The binder covers one face of the β-sheet of a DUF4936 domain-containing protein, along with the adjoining loops and the C-terminal tail. Aromatic and aliphatic side chains occupy the middle of this surface, and arginines and acidic residues border it.

Target sequence: MLLNFYIYYRVAPTEAARMRAVVDAVQSALRRDTGIQGRLLRRDDDPSTWMEIYEGVTDPPRFEAALERLLAQHGFDGCLAADARRHTERFTLF

Starting design, a helical minibinder of 65 residues: NKVEAILAKYSPEELRELRKKLFDRIMERFYKADKANGKGSGKSSEKWAKAISDQTLASFIKQSQ

Modelled complex:
């Protein structure tokens, strides 16, 4: 089974530069560890809303564990807007 | 290929509308779950909807049928 991950969250305005550095570091390490190159986008009409995209994931449990570990290591949660959470949508084609 | 077979059933205009529909649905769920007011964030842009891959769109279409 092959999964595509679409992930969304709101970033505290004062933390945008720090969050960009966090996500760049996480995605770089994730590419090295799993071979999956992520994408990072920011919503044009709501710049506090960012989207991460990871596609072609063949071992979702291992990938999700690696991603979660890297996010914690780099302090991702500290850059989120107040009461914001990381939301994940998973898509697959059977 | 399976993705191409699913998408070939639609015109380019129809596919553009389906991408916008998927993006709008995702954003609606996100803001609702995040207990945020998404009303002021406006409508999905076509640029952002284009970030949705053909594979993801085909998955959405198949699940919707």
């Amino acid at each position: 089974m092959l999964l595509n991950f679409y992930i969304y969250y709101r970033v505290a305005p004062t933390e945008a530069a720090r969050m960009r550095a966090v996500v760049d570091a996480v995605q770089s390490a994730l590419r090295r560890d799993t071979g999956i190159q992520g994408r990072l986008l920011r919503r044009d009409d709501d710049p506090s809303t960012w989207m991460e995209i990871y596609e072609g994931v063949t071992d979702p449990p291992r990938f999700e564990a690696a991603l979660e570990r890297l996010l914690a290591q780099h302090g991702f949660d500290g850059c989120l807007a107040a009461d914001a959470r990381r939301h994940t949508e998973r898509f697959t084609l059977f | 290929n399976k993705v191409e077979a699913i998408l070939a059933k639609y015109s380019p205009e129809e596919l553009r509308e389906l991408r916008k529909k998927l993006f709008d649905r995702i954003m609606e769920r996100f803001y609702k779950a995040d207990k945020a007011n998404g009303k002021g964030s406006g409508k999905s842009s076509e640029k952002w909807a284009k970030a949705i891959s053909d594979q993801t769109l085909a998955s959405f279409i198949k699940q919707s049928q």

All structures and binding outcomes described here come from computation, and none has been measured. Binder helix 2 lies across target Tyr8, Arg10 and Phe91, helix 3 meets target Leu41 to Asp44, and helices 1 and 4 reach the tail. Each variant mutates the reference, meaning the best binder so far, which is initially the starting design.

The first variant changes Arg29 to Glu in helix 2, where the arginine forms a salt bridge with target Glu89. With this mutation, the binder is expected to bind far less tightly. No reliable pose emerges, plausibly because an attractive charge pair becomes a repulsive one.

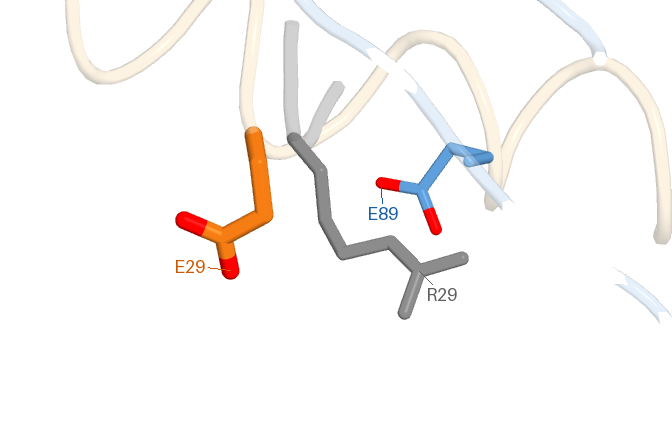
Arg29 to Glu beside target Glu89, with the old side chain in gray, the new one in orange and the target in blue. Dashes in these pictures mark polar contacts in a single prediction; only those that persist from model to model count as bonds in the text.

Arg29 to His is next combined with Lys43 to Tyr and Lys62 to Arg. Binder Arg29 pairs with target Glu89, Lys43 grazes target Arg43 and Asp45, and Lys62 hydrogen-bonds to the backbone of target Phe94. For this variant, the modelled interface binds much worse. The binder cannot be placed with confidence. Loss of the Arg29 salt bridge may again contribute, although the mutations are not separated.

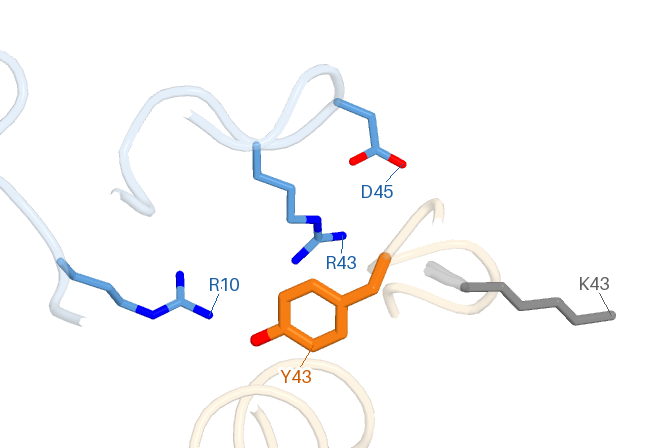
Lys43 to Tyr near target Arg10, Arg43 and Asp45.

Asp34 to Arg replaces a helix 2 carboxylate that pairs with target Arg10 and hydrogen-bonds to target His87 and the Arg85 backbone. Against the reference, the mutation is predicted to leave a far poorer binder. Its pose is uncertain, and repulsion from target Arg10 is a likely cause.

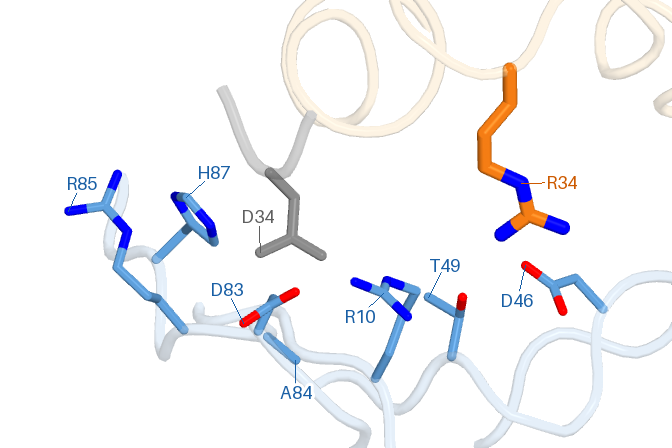
Asp34 to Arg, laid onto the reference pose, with target Arg10, Arg85 and His87.

Ile26 to Met alters a helix 2 residue resting against target Tyr8 and Phe91. Predicted binding is better than that of the reference, and the variant takes its place. Met26 keeps these contacts and adds target Tyr6, suggesting that a longer, unbranched chain fits the aromatic patch more fully.

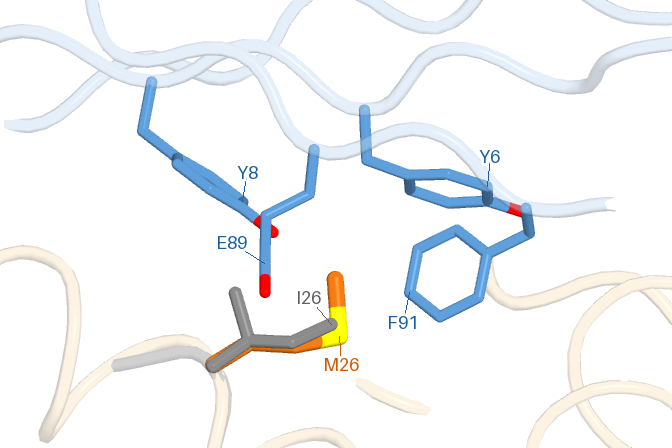
Ile26 to Met among target Tyr6, Tyr8, Glu89 and Phe91.

In the new reference, binder Asp34 contacts target Arg10, Ala84 and the Arg85 backbone. On mutation of Asp34 to Trp, computed engagement of the target wanes sharply. No dependable pose is found. The indole cannot form the salt bridge and may also crowd the target loop.

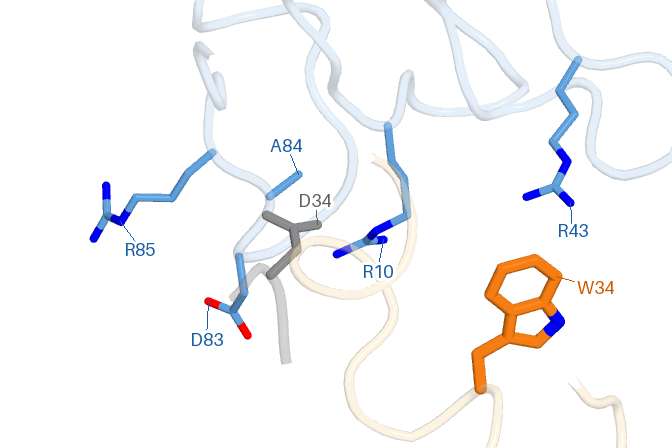
Asp34 to Trp, laid onto the reference pose, with target Arg10, Ala84 and Arg85.

Asp34 to Pro removes the same carboxylate from beside target Arg10. With proline here, the binder is expected to bind less tightly. Pro34 makes no lasting target contact, and binder Met27 loses its packing against target Tyr8. The missing polar interactions probably matter, and proline may also disturb helix 2.

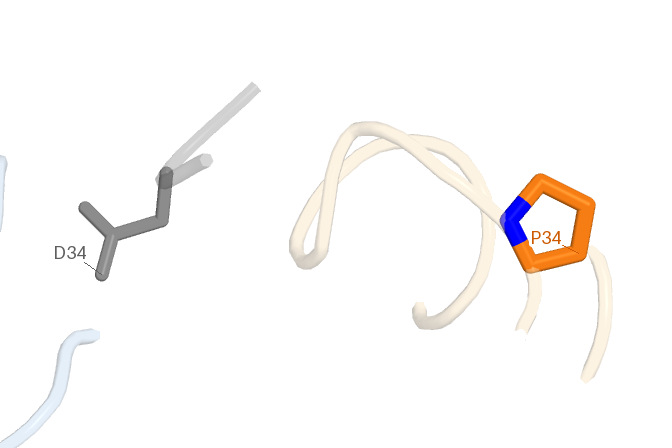
Asp34 to Pro, with the old binder laid onto the new pose and no target residue near enough to draw.

Phe30 to Glu replaces a helix 2 ring that lies against target Tyr8, Tyr9, Arg10, Thr49 and His87. The resulting interface is predicted to bind worse. Glu30 still touches target Tyr8 and gains a salt bridge to Arg10 and a hydrogen bond to His87, but binder Glu30's neighbor Asp34 loses its bonds to target Arg10 and Arg85. The new acid appears to compete for an existing partner while giving up nonpolar coverage.

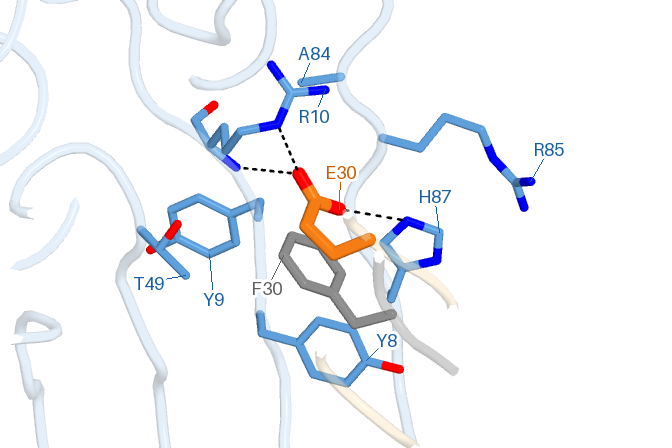
Phe30 to Glu with target Tyr8, Tyr9, Arg10, Thr49 and His87.

In helix 3, Trp48 to Met changes a side chain packed against target Leu41, Arg42, Arg43 and Met51. The mutation is predicted to give a better binder than the reference and is carried forward. Met48 retains these partners, although the salt bridge from binder Lys47 to target Asp44 is lost. A flexible chain may settle here more easily than the bulky indole, but the contacts alone do not explain the gain.

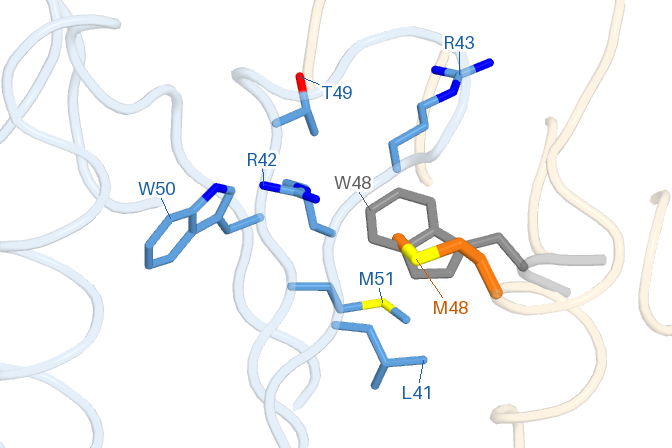
Trp48 to Met against target Leu41, Arg42, Arg43 and Met51.

Another variant combines Asp34 to Leu, Met48 to Ile and Lys62 to Arg. The original residues respectively pair with target Arg10, cover the patch around target Leu41 and brush target Phe94. Computed binding is far worse than that of the reference, with no trustworthy pose. Removal of the acid is a reasonable suspect given the earlier results at position 34, but its effect is not isolated.

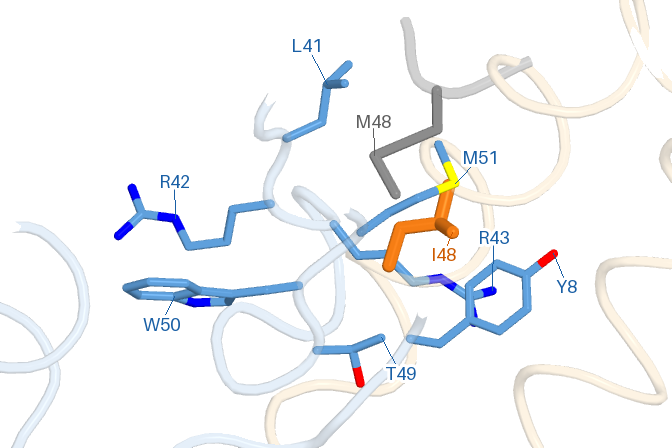
Met48 to Ile, laid onto the reference pose, with target Leu41, Arg43 and Met51.

Ile52 to Phe enlarges a loop residue that only skims target Tyr6. Modelled engagement of the target weakens. Phe52 does pack against that tyrosine, but binder Phe30 loses contact with target Arg10, and binder Ala51 with target Leu41. Accommodating the ring may shift the binder enough to outweigh the local gain.

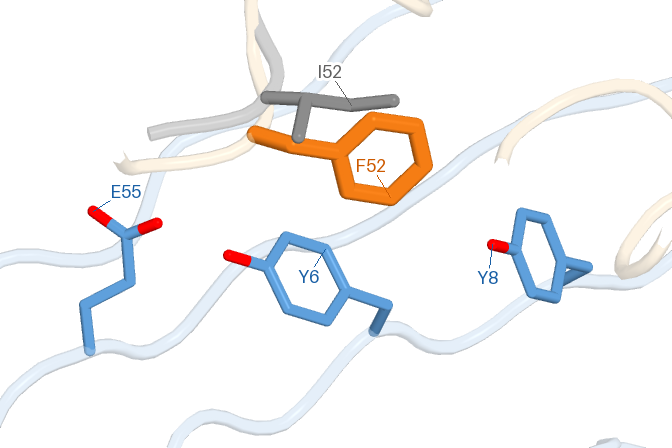
Ile52 to Phe near target Tyr6, Tyr8 and Glu55.

Met27 to Leu, Met48 to Tyr and Ile52 to Trp are then made together. Binder Met27 lies against target Tyr8 and Arg43, Met48 covers the target's Leu41 patch, and Ile52 sits near target Tyr6. With these mutations, the binder is expected to bind much less tightly. Its placement is too uncertain for contacts to show which mutation is responsible.

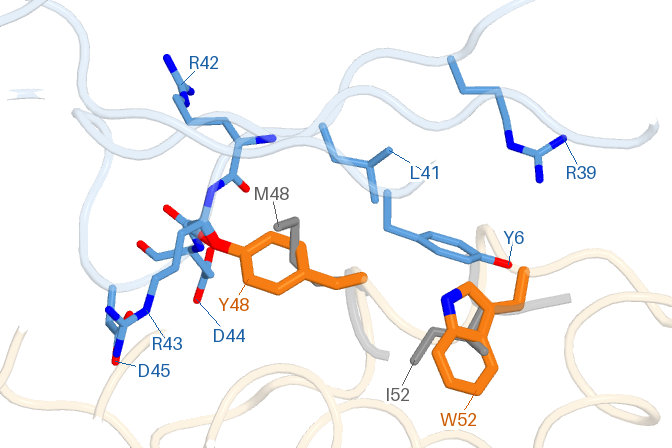
Met48 to Tyr and Ile52 to Trp with target Tyr6, Leu41, Arg43 and Asp44.

Met48 to Tyr alone replaces the side chain touching target Leu41, Arg42, Arg43 and Met51. This interface is predicted to bind about as well, and the reference keeps Met48. Tyr48 packs only against target Arg43 but hydrogen-bonds to the target's Asp44 backbone, while binder Arg25 and Lys47 gain salt bridges to target Glu89 and Asp44. Polar gains may offset lost packing. The preceding variant's decline therefore probably involves Leu27, Trp52 or the combination.

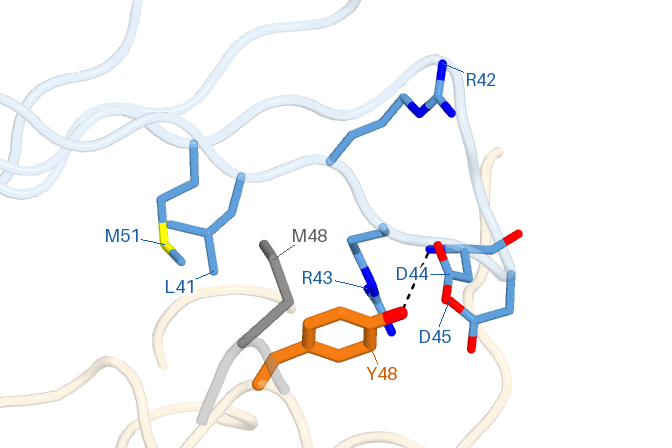
Met48 to Tyr with target Leu41, Arg43, Asp44 and Met51.

Asp34 to Glu lengthens the acid that bonds to target Arg10, His87 and the Arg85 backbone. Predicted binding exceeds that of the reference, and Glu34 is retained. It keeps the salt bridge and backbone bond, and trades the bond to target His87 for packing against Ala84. Binder Phe23 also reaches target Arg43. The extra methylene may let the charge meet its partner with less strain.

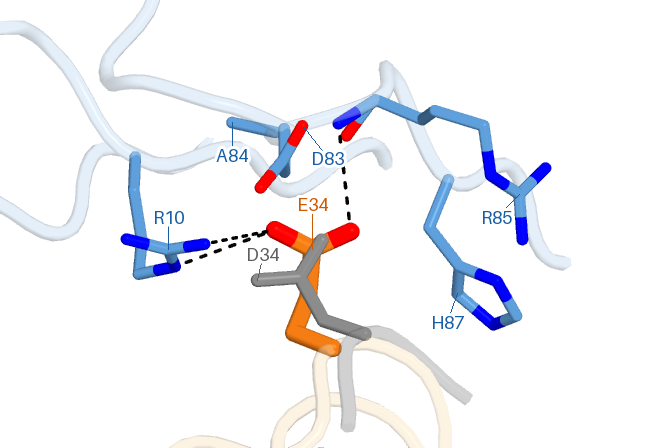
Asp34 to Glu with target Arg10, Ala84, Arg85 and His87.

Tyr31 to Trp, in helix 2, replaces a phenol that hydrogen-bonds to target Arg43, Asp46 and Thr49. Computed engagement of the target declines. Trp31 leans on target Arg10 and makes none of those bonds, which suggests that the tyrosine hydroxyl matters more than added aromatic area.

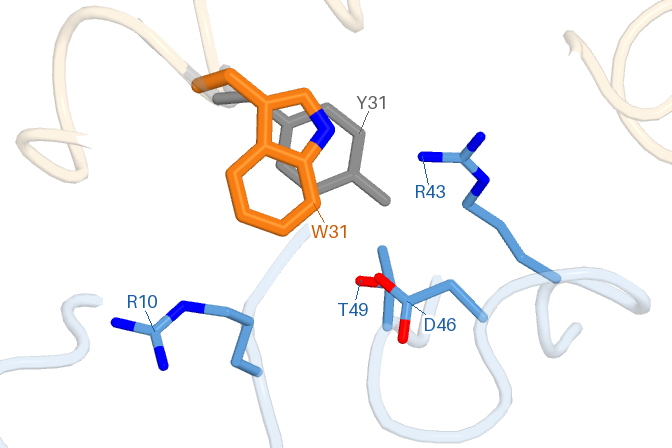
Tyr31 to Trp among target Arg10, Arg43, Asp46 and Thr49.

Tyr31 to Asp puts a short acid into the same hydrogen-bond network, where the tyrosine also rests on target Thr49. With aspartate, the binder is expected to bind far less tightly. Asp31 forms a salt bridge with target Arg43 but loses target Asp46 and Thr49. It probably lacks the reach, and the target's nearby Asp46 may repel it.

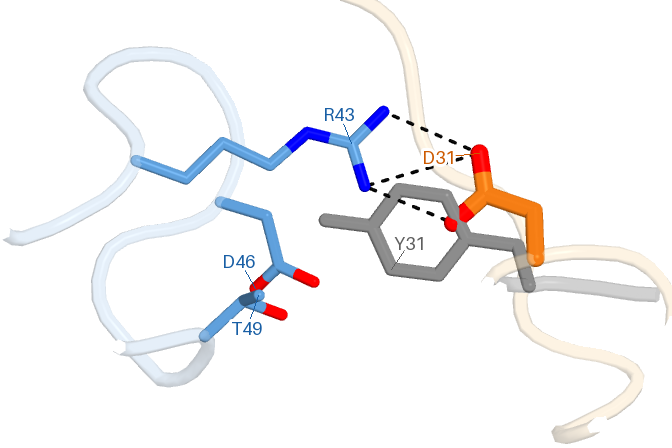
Tyr31 to Asp with target Arg43, Asp46 and Thr49.

Met48 to Ile, now on its own, introduces a β-branched residue where methionine meets target Leu41, Arg42, Arg43 and Met51. For this variant, the modelled interface binds worse. Ile48 loses target Arg42 and keeps the others. Because tyrosine also gives up that contact without a net penalty, isoleucine's shorter reach or its branching within a helix is the likelier cause.

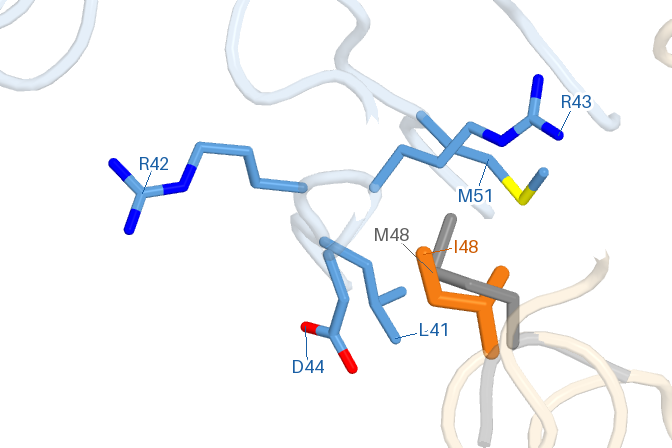
Met48 to Ile against target Leu41, Arg42, Arg43 and Met51.

Phe30 to Met is combined with Ser59 to Ala and Gln63 to Glu, both in helix 4. Binder Phe30 covers target Tyr8, Tyr9, Arg10 and His87; Ser59 touches target Phe91 and bonds to the Thr92 backbone; Gln63 grazes target Thr92. Against the reference, the set is predicted to yield a better binder and is carried forward. Met30 keeps the ring's partners and adds target Thr49, Ala59 retains only target Phe91, and Glu63 lightly contacts that same residue. Adaptable packing by Met30 may help, but no single mutation can be credited.

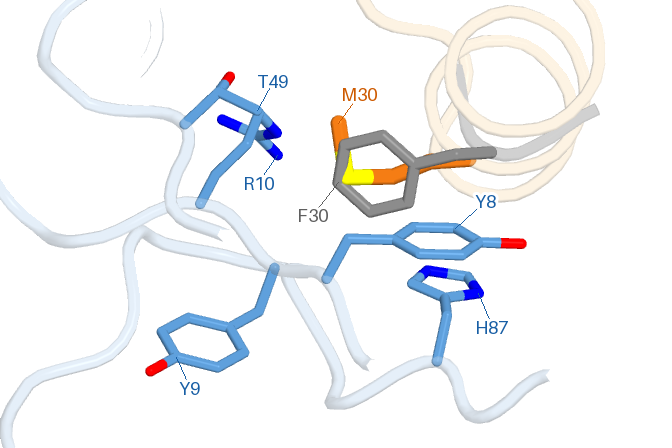
Phe30 to Met with target Tyr8, Tyr9, Arg10, Thr49 and His87.

Ala36 to Leu and Gly40 to Pro, in the loop after helix 2, accompany Ala49 to Gly in helix 3. Binder Ala36 has marginal contact with target Arg10, as does Gly40 with target Arg43 and Asp45, while Ala49 has no consistent partner. Computed binding is better than that of the reference, and the mutations are kept. Leu36 now packs against target Arg10 and Pro40 against target Arg43, while Gly49 still lacks a stable contact. Added packing and a stiffer loop may outweigh losses such as the bond from binder Tyr31 to target Asp46, although the individual effects are unresolved.

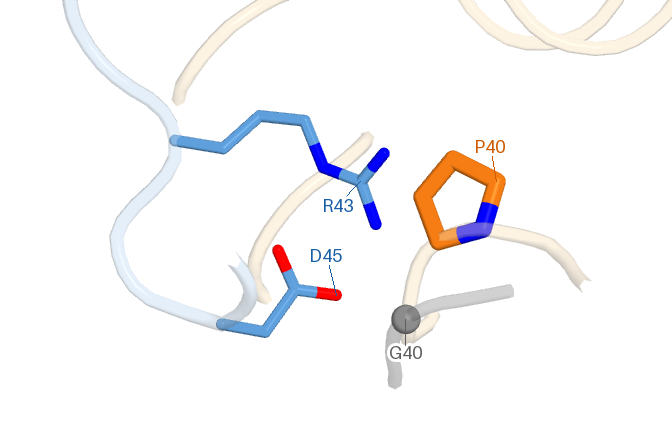
Gly40 to Pro beside target Arg43 and Asp45.

This variant is the best overall, with a confidently modelled interface and far better predicted binding than the starting design. Its new residues are Met26, Met30, Glu34, Leu36, Pro40, Met48, Gly49, Ala59 and Glu63.

Final sequence: NKVEAILAKYSPEELRELRKKLFDRMMERMYKAEKLNGKPSGKSSEKMGKAISDQTLAAFIKESQ

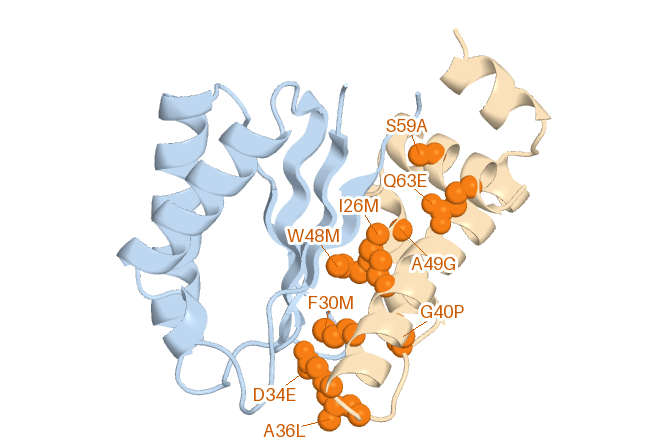
The final complex, with the target in pale blue, the binder in pale orange and side chains that differ from the start as orange spheres.

Against this target, the predictions favor flexible nonpolar side chains over the sheet and matched polar groups around it. Methionine suits binder position 26, over target Tyr6, Tyr8 and Phe91, and position 48, over target Leu41, Arg43 and Met51, where tyrosine is also tolerated. Position 30 favors a nonpolar residue such as methionine or phenylalanine. Around these, the preferred binder residues are arginine at 29 facing target Glu89, tyrosine at 31 bonding to target Arg43, and an acid at 34, preferably glutamate, meeting target Arg10 and the Arg85 backbone. Binder Leu36 and Pro40 cover target arginines, though they are supported only as part of a combination.

The predictions disfavor reversing the charge at binder position 29, removing the acid at 34, adding an acid at 30 or 31, and placing tryptophan at 31, isoleucine at 48 or a large aromatic residue at 52. A new salt bridge or packing contact is best judged together with the interactions it displaces.